# Design review: a minibinder against a metal sensitive transcriptional repressor

The target was a metal sensitive transcriptional repressor from Desulfovibrionaceae.

Target sequence: MTHDTTGIDELQKNVLSRLRKVEGQIRGIQNMVQEGKECEDILIQVRAVRSALKSTTALMLKRYVTACYQKMQEHPDPAEAQRKMEKTIQLLTNFLDG

Starting binder sequence: SEEEELKEFLEEVVEKLIEVLKKGDSKKALQVLKDALEEIKKKYKNNEKLRLKGLMVLQKILAKIIFASGDKDEETLEEIEEALKEIVEEIINQ

Co-folded model of the target and the binder:
């Protein structure tokens, strides 16, 4: 038996694609360090990686929330919906602070 | 009715969220949702159906405003506002 997870599968593919791009950017930073590039030039690339990871994390959290919502549609449970929403807000708050 | 009261409350939450999103304040947007969650818990303590509807609206709103930065998704705040209002109508009118 399979659930319809088409939207969640697309989100997973997007997260993986973004992580692969970040991996390449990090390799580029490694090469810049090895070549003795100036700190300012290296930090520009580090900032781009930070931004890409921030957006990738947002997509992962969107996937998590979307899955929670779909589960509630299939198996309504007000107490679980409350708990999941509280947890999701806490996860986002912790991520933004960290 | 309680259902109409919930709808009006959620429309106010959407309006407040849009104001906060115009300022780009993600932490305040989360606080708006946290406050709305607490209000729904308190006000609909004895009405599980409406409490579930309110919680599902908040979850879908949260999913909508969490979008990937740097994607080709170039939704304007106006388009986001319309989407949030549609979420309220869709779930409350079920």
């Amino acid at each position: 038996m399979t659930h319809d997870t088409t939207g969640i599968d697309e989100l997973q593919k997007n997260v993986l694609s973004r992580l692969r791009k970040v991996e390449g950017q990090i390799r580029g930073i490694q090469n810049m360090v090895q070549e003795g590039k100036e700190c300012e030039d290296i930090l520009i690339q580090v900032r781009a990686v930070r931004s890409a990871l921030k957006s990738t994390t947002a997509l992962m959290l969107k996937r998590y929330v979307t899955a929670c919502y779909q589960k509630m549609q299939e198996h309504p449970d007000p107490a679980e919906a409350q708990r999941k929403m509280e947890k999701t807000i806490q996860l986002l708050t912790n991520f933004l602070d960290g | 009715s309680e259902e109409e009261e919930l709808k009006e409350f959620l429309e106010e939450v959407v309006e407040k969220l849009i104001e906060v999103l115009k300022k780009g304040d993600s932490k305040k947007a989360l606080q708006v949702l946290k406050d709305a969650l607490e209000e729904i818990k308190k006000k609909y303590k004895n009405n599980e159906k409406l409490r579930l509807k309110g919680l599902m609206v908040l979850q879908k709103i949260l999913a909508k405003i969490i979008f990937a930065s740097g994607d080709k998704d170039e939704e304007t705040l106006e388009e986001i506002e319309e989407a949030l209002k549609e979420i309220v109508e869709e779930i409350i009118n079920q």

All structures and effects on binding described here were computed predictions, and none was measured.

## 1. Met56 to Gly

Compared with the starting design, the initial reference, the binder carrying Met56 to Gly showed a predicted loss of affinity. Met56, on the binder's third helix, had rested against target Tyr69 and Gln73, and the candidate could not be placed reliably. Glycine removed that side chain and may also have loosened the helix.

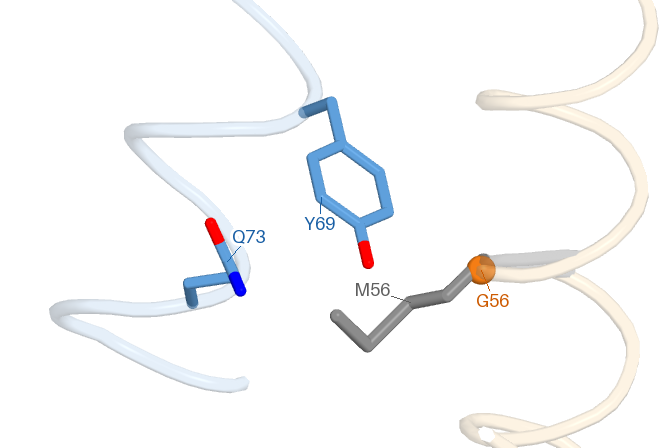
Met56 to Gly overlaid on the reference pose, with the old side chain gray, the new residue orange and target Tyr69 and Gln73 blue. Only one of the repeated predictions is pictured each time, with dashes for its possible hydrogen bonds; the text follows the consensus of the predictions, so the two can differ.

## 2. Lys34 to Trp

With Lys34 to Trp, predicted binding was essentially unaffected. The lysine, on the second helix, had touched target Ile89, and tryptophan reached target Glu86 as well. The wider contact brought no evident benefit, so the reference stayed.

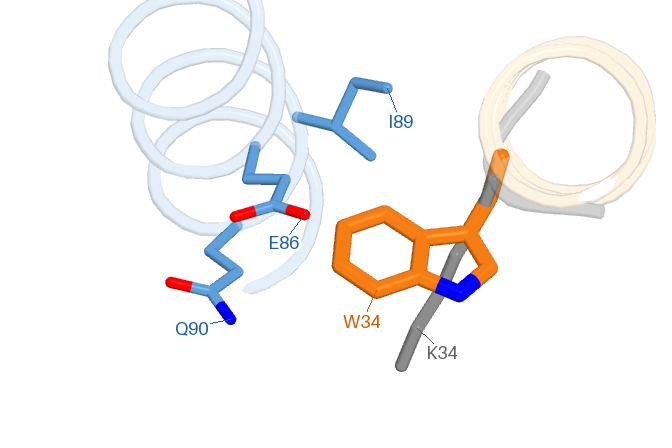
Lys34 to Trp beside target Glu86, Ile89 and Gln90.

## 3. Glu48 to Lys

The prediction for Glu48 to Lys was impaired binding. Glu48, on the third helix, had lain against target Pro78, and reversing its charge left no trustworthy pose. Proline is uncharged, so that contact alone did not explain the loss.

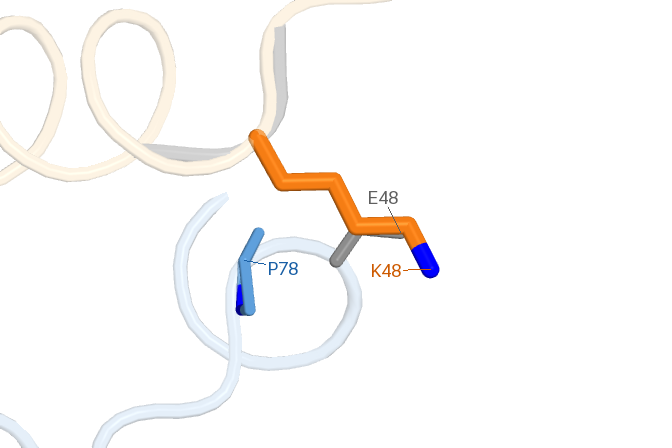
Glu48 to Lys overlaid on the reference pose near target Pro78.

## 4. Leu37 to Met

Leu37 to Met left computed affinity diminished versus the reference. Leucine had packed from the second helix against target Met85 and Glu86, whereas the candidate's placement was uncertain. Methionine is also hydrophobic, so its longer, more flexible shape may have been the difficulty.

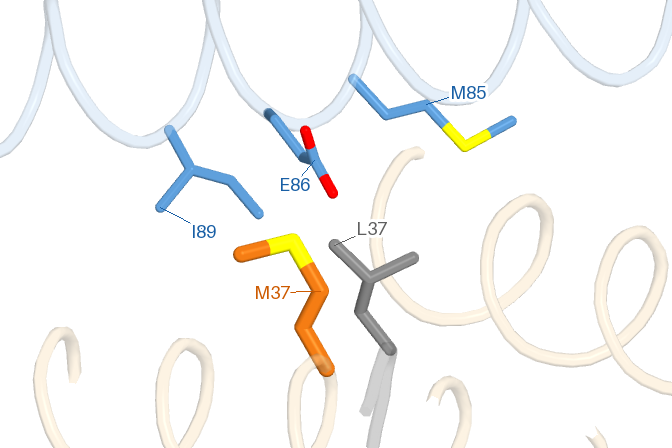
Leu37 to Met with target Met85, Glu86 and Ile89.

## 5. Glu48 to Phe

Glu48 to Phe seemed to hurt predicted binding. Aromatic rings can stack on proline, but no dependable pose emerged to show this one taking over the contact with target Pro78. Taken with the lysine result, this suggested that the position preferred an acidic side chain.

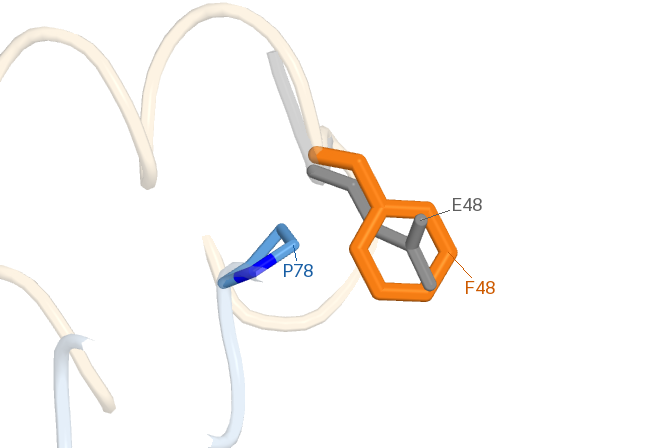
Glu48 to Phe overlaid on the reference pose near target Pro78.

## 6. Leu62 to Tyr

The Leu62 to Tyr candidate was expected to bind far more weakly than the reference. Leu62, on the third helix, had nestled among target Met85, Thr88 and Leu92. The new complex was unresolved, but a bulky ring with a polar hydroxyl plausibly fitted this mostly nonpolar site poorly.

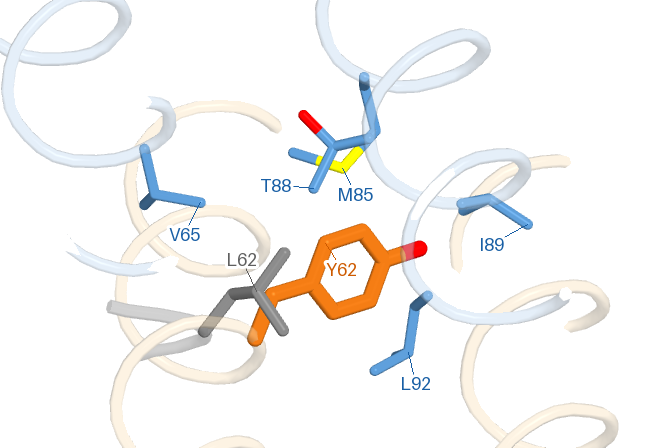
Leu62 to Tyr among target Val65, Met85, Thr88, Ile89 and Leu92.

## 7. Gln59 to Met

Against the reference, the binder carrying Gln59 to Met showed a large loss of predicted affinity. Glutamine had touched target Met85 from the third helix, and its replacement gave no reliable pose. Methionine might have seemed a natural partner for that nonpolar residue, and the contacts left the loss unexplained.

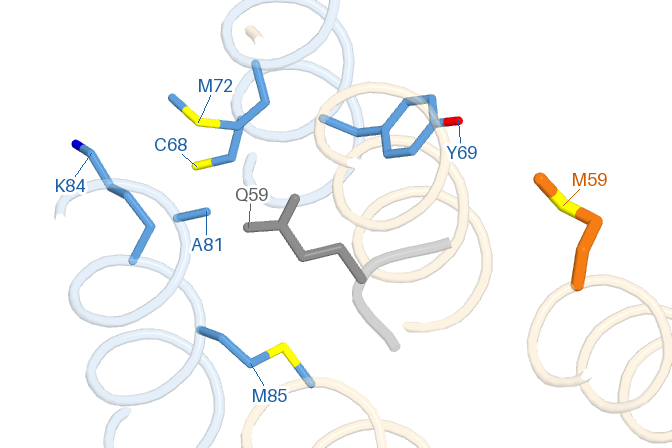
Gln59 to Met overlaid on the reference pose near target Cys68, Tyr69, Met72 and Met85.

## 8. Leu58 to Lys

With Leu58 to Lys, modelled binding suffered badly. This third-helix leucine had also leaned on target Met85, and the candidate could not be positioned with confidence. Burying a charge is costly, and doing so here may have disturbed either the interface or the binder's own packing.

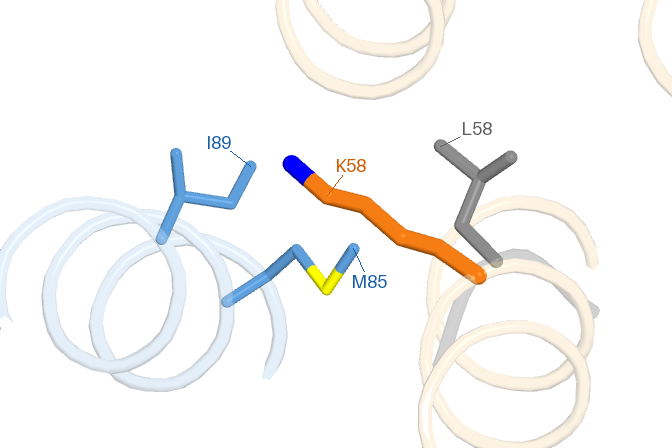
Leu58 to Lys overlaid on the reference pose near target Met85 and Ile89.

## 9. Lys34 to Gln and Leu55 to Phe

The prediction for Lys34 to Gln with Leu55 to Phe was roughly unaltered binding. Gln34 kept the contact with target Ile89, while Phe55, on the third helix, added target Pro78 to leucine's partners, Ala81 and Gln82. Binder Lys41 lost its salt bridge to target Glu86, perhaps offsetting the extra packing. Neither edit was kept.

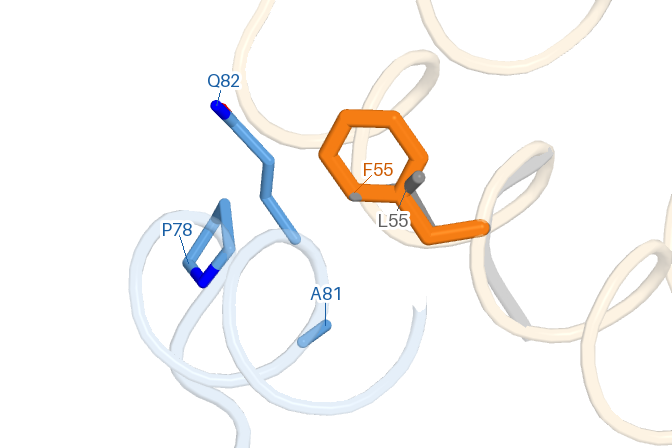
Leu55 to Phe beside target Pro78, Ala81 and Gln82.

## 10. Leu37 to Tyr and Leu55 to Gln

Leu37 to Tyr with Leu55 to Gln left predicted affinity greatly diminished. Leu37 had covered target Met85 and Glu86, and Leu55 target Ala81 and Gln82; no credible pose remained. Added bulk at the first site or polarity at the second could have been responsible, but the edits were not tested separately.

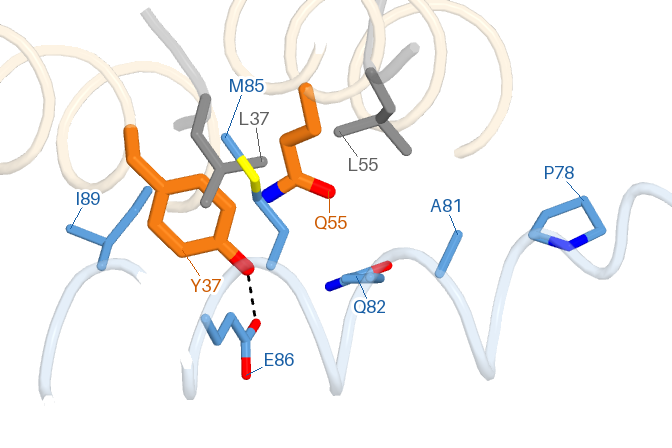
Leu37 to Tyr and Leu55 to Gln with target Ala81, Gln82, Met85 and Glu86.

## 11. Lys27 to His and Lys60 to Leu

Lys27 to His with Lys60 to Leu seemed not to matter for predicted binding. On the second helix, His27 traded lysine's salt bridge with target Asp97 for a hydrogen bond and touched target Leu96. Leu60, on the third, met target Tyr69 as lysine had, while binder Ile66 lost contact with target Lys62. The reference was unchanged.

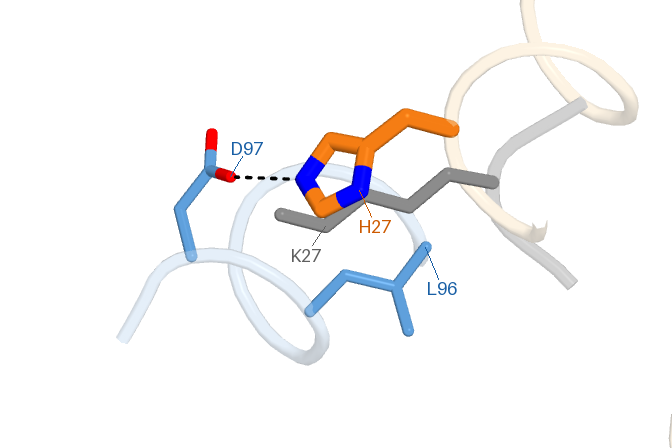
Lys27 to His beside target Leu96 and Asp97.

## 12. Ala68 to Trp

For Ala68 to Trp, expected binding was on par with the reference. This loop alanine had only grazed target Arg18, Ser55 and Leu59, and tryptophan found no lasting partner despite its size. Elsewhere, binder Gln59 gained target Tyr69 and Met72, and binder Ile66 lost target Ala58. The edit was dropped.

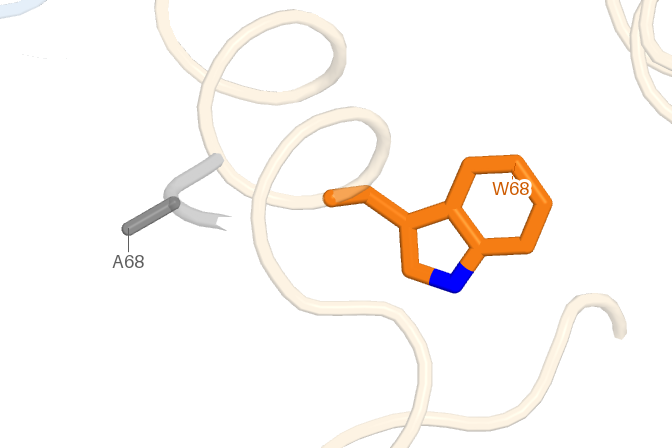
Ala68 to Trp, with the old binder overlaid on the new pose and no target residue close enough to draw.

## 13. Leu55 to Ser

The binder carrying Leu55 to Ser showed no real change in predicted affinity. Serine kept target Ala81 but gave up Gln82. Binder Leu33, Leu37 and Leu52 picked up target Met85, Gln82 and Met72, respectively, while binder Leu58 left Met85. This repacking may have compensated for the smaller side chain, and the starting design remained the reference.

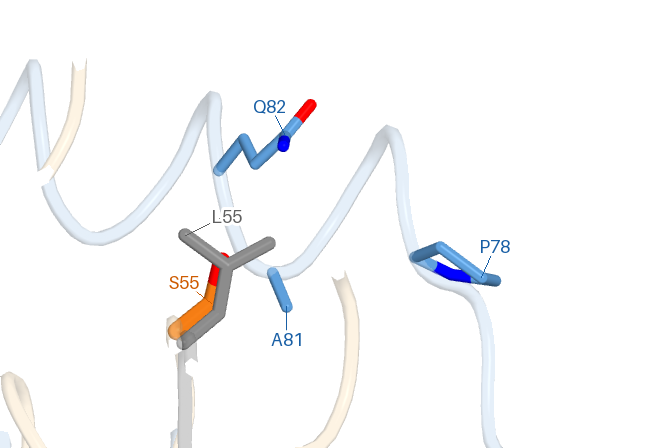
Leu55 to Ser beside target Pro78, Ala81 and Gln82.

## 14. Glu48 to Asp

With Glu48 to Asp, predicted binding improved, and the candidate became the reference. Aspartate met target Pro78 just as glutamate had, so the contacts did not explain the gain. Given the losses with lysine and phenylalanine, a negative charge on a short side chain appeared to suit the position.

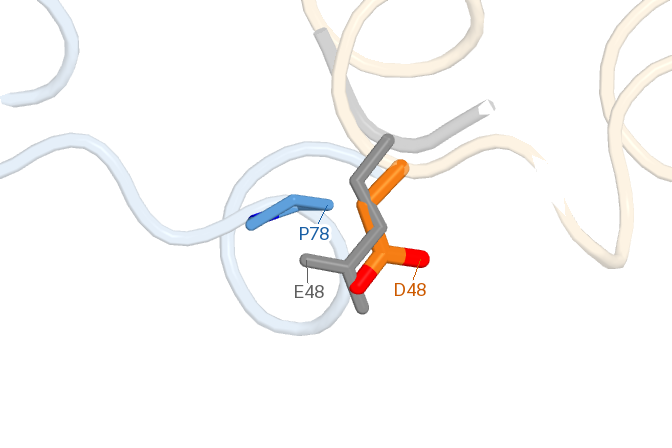
Glu48 to Asp beside target Pro78.

## 15. Ile91 to Phe

The prediction for Ile91 to Phe was impaired binding relative to the new reference. Isoleucine had reached target Tyr69 from the fourth helix, but phenylalanine held no consistent contact with the target. Its rigid ring perhaps could not occupy the same space.

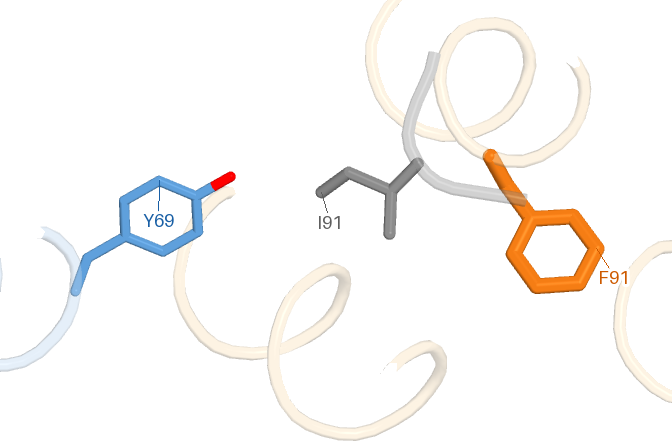
Ile91 to Phe near target Tyr69.

## 16. Arg51 to Gln and Leu62 to Gly

Arg51 to Gln with Leu62 to Gly left computed affinity far below the reference's, and the pose in doubt. On the third helix, Arg51 had merely brushed target Pro78 and Gln82, whereas Leu62 had engaged target Val65, Met85, Thr88 and Leu92. Emptying that hydrophobic site was the likelier cause, although neither edit was isolated.

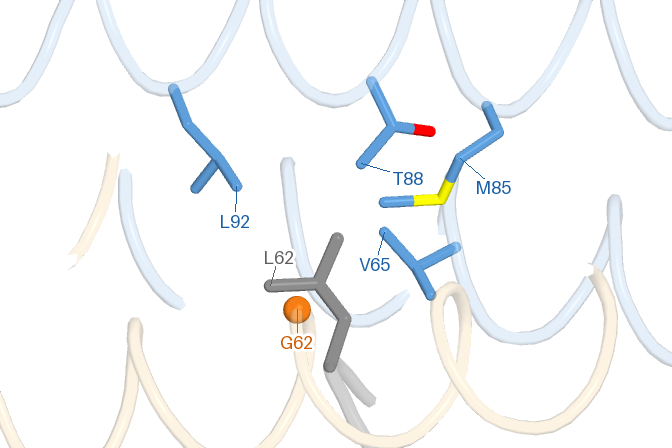
Leu62 to Gly among target Val65, Met85, Thr88 and Leu92.

## 17. Leu62 to Ile

Leu62 to Ile seemed to help predicted binding and joined Asp48 in the reference. Isoleucine retained target Val65, Met85, Thr88 and Leu92. Binder Leu55 gained target Met85, and binder Glu38 no longer sat close to the like charge of target Glu86, though binder Lys27 lost target Leu96. Different branching at the same size may have let the helices settle more favorably.

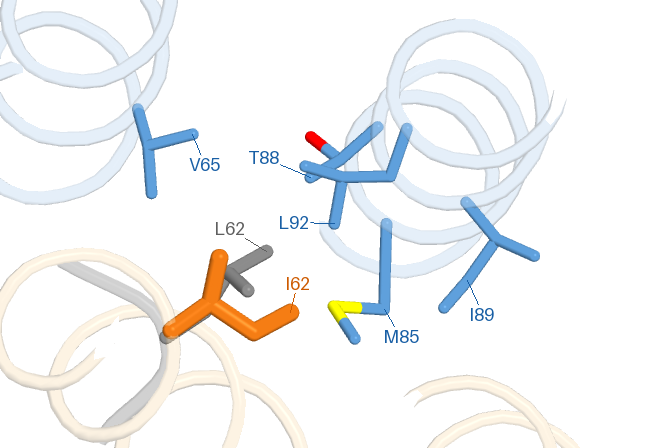
Leu62 to Ile among target Val65, Met85, Thr88, Ile89 and Leu92.

## 18. Glu81 to Arg

The Glu81 to Arg candidate was expected to bind more weakly than the reference. Neither side chain at this fourth-helix position steadily touched the target, yet binder Leu52 lost target Met72 and binder Gln59 lost target Tyr69. The charge reversal presumably acted indirectly.

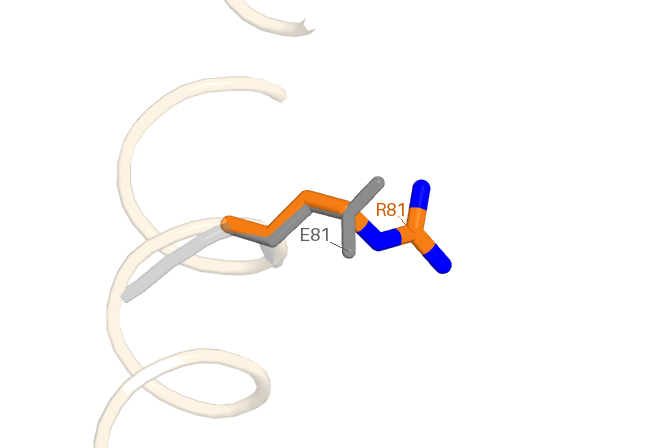
Glu81 to Arg, with no target residue close enough to draw.

## 19. Leu37 to Asn and Gln59 to Phe

The binder carrying Leu37 to Asn and Gln59 to Phe showed a predicted gain in affinity over the reference, and both edits were kept. Where Leu37 had packed against target Met85 and Glu86, asparagine hydrogen-bonded to target Gln82 and Glu86 and touched Met85 and Ile89. Gln59 had by then been resting on target Cys68 and Tyr69; phenylalanine kept both and added target Val65, Ala81, Lys84 and Met85.

Binder Leu30 lost target Ile89, and binder Arg51 lost a hydrogen bond to target Gln82. The ring's broad packing and the amide's polar pairing plausibly outweighed these losses, but neither edit could be credited alone.

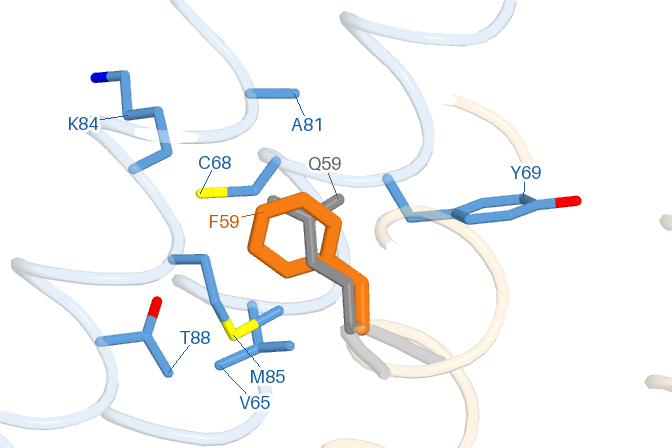
Gln59 to Phe among target Val65, Cys68, Tyr69, Ala81, Lys84 and Met85.

## The final design

Candidate 19 was the best overall, with far better predicted binding than the start and a confidently modelled interface. It carried Leu37 to Asn, Glu48 to Asp, Gln59 to Phe and Leu62 to Ile.

Final binder sequence: SEEEELKEFLEEVVEKLIEVLKKGDSKKALQVLKDANEEIKKKYKNNDKLRLKGLMVLFKIIAKIIFASGDKDEETLEEIEEALKEIVEEIINQ

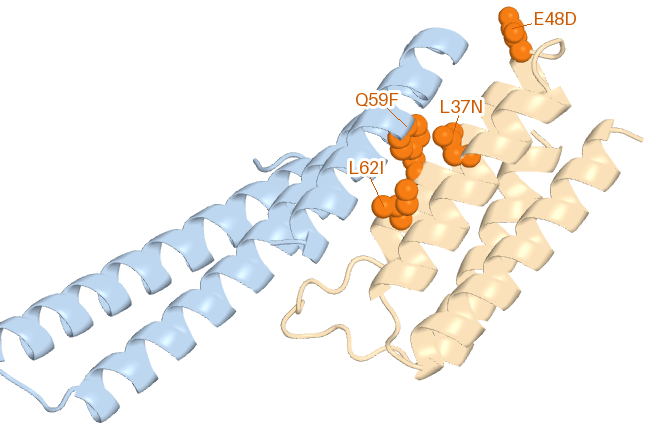
The final complex, with the target pale blue, the binder pale orange and side chains that differ from the start as orange spheres.

## What the target wanted from a binder

The predictions favored a hydrophobic center around target Met85, supplied by binder Leu58, Phe59 and Ile62, with Met56 and Ile91 against target Tyr69. Shape appeared to matter: isoleucine beat leucine at binder position 62, and Phe59 was favored in combination with Asn37, whose amide paired with target Gln82 and Glu86.

Around that center, they favored an acid, preferably aspartate, at binder position 48 beside target Pro78. Binder Lys27 and Lys41 formed salt bridges with target Asp97 and Glu86, respectively, although candidates lacking either bridge held level. Binder positions 27, 34, 60 and 68 tolerated the edits tried, as position 55 did serine.

The predictions argued most strongly against lysine at binder position 58, methionine at 59, tyrosine at 62, and the pairs Tyr37 with Gln55 and Gln51 with Gly62. They also disfavored methionine at 37, lysine or phenylalanine at 48, glycine at 56, phenylalanine at 91 and, even without steady target contact, arginine at 81.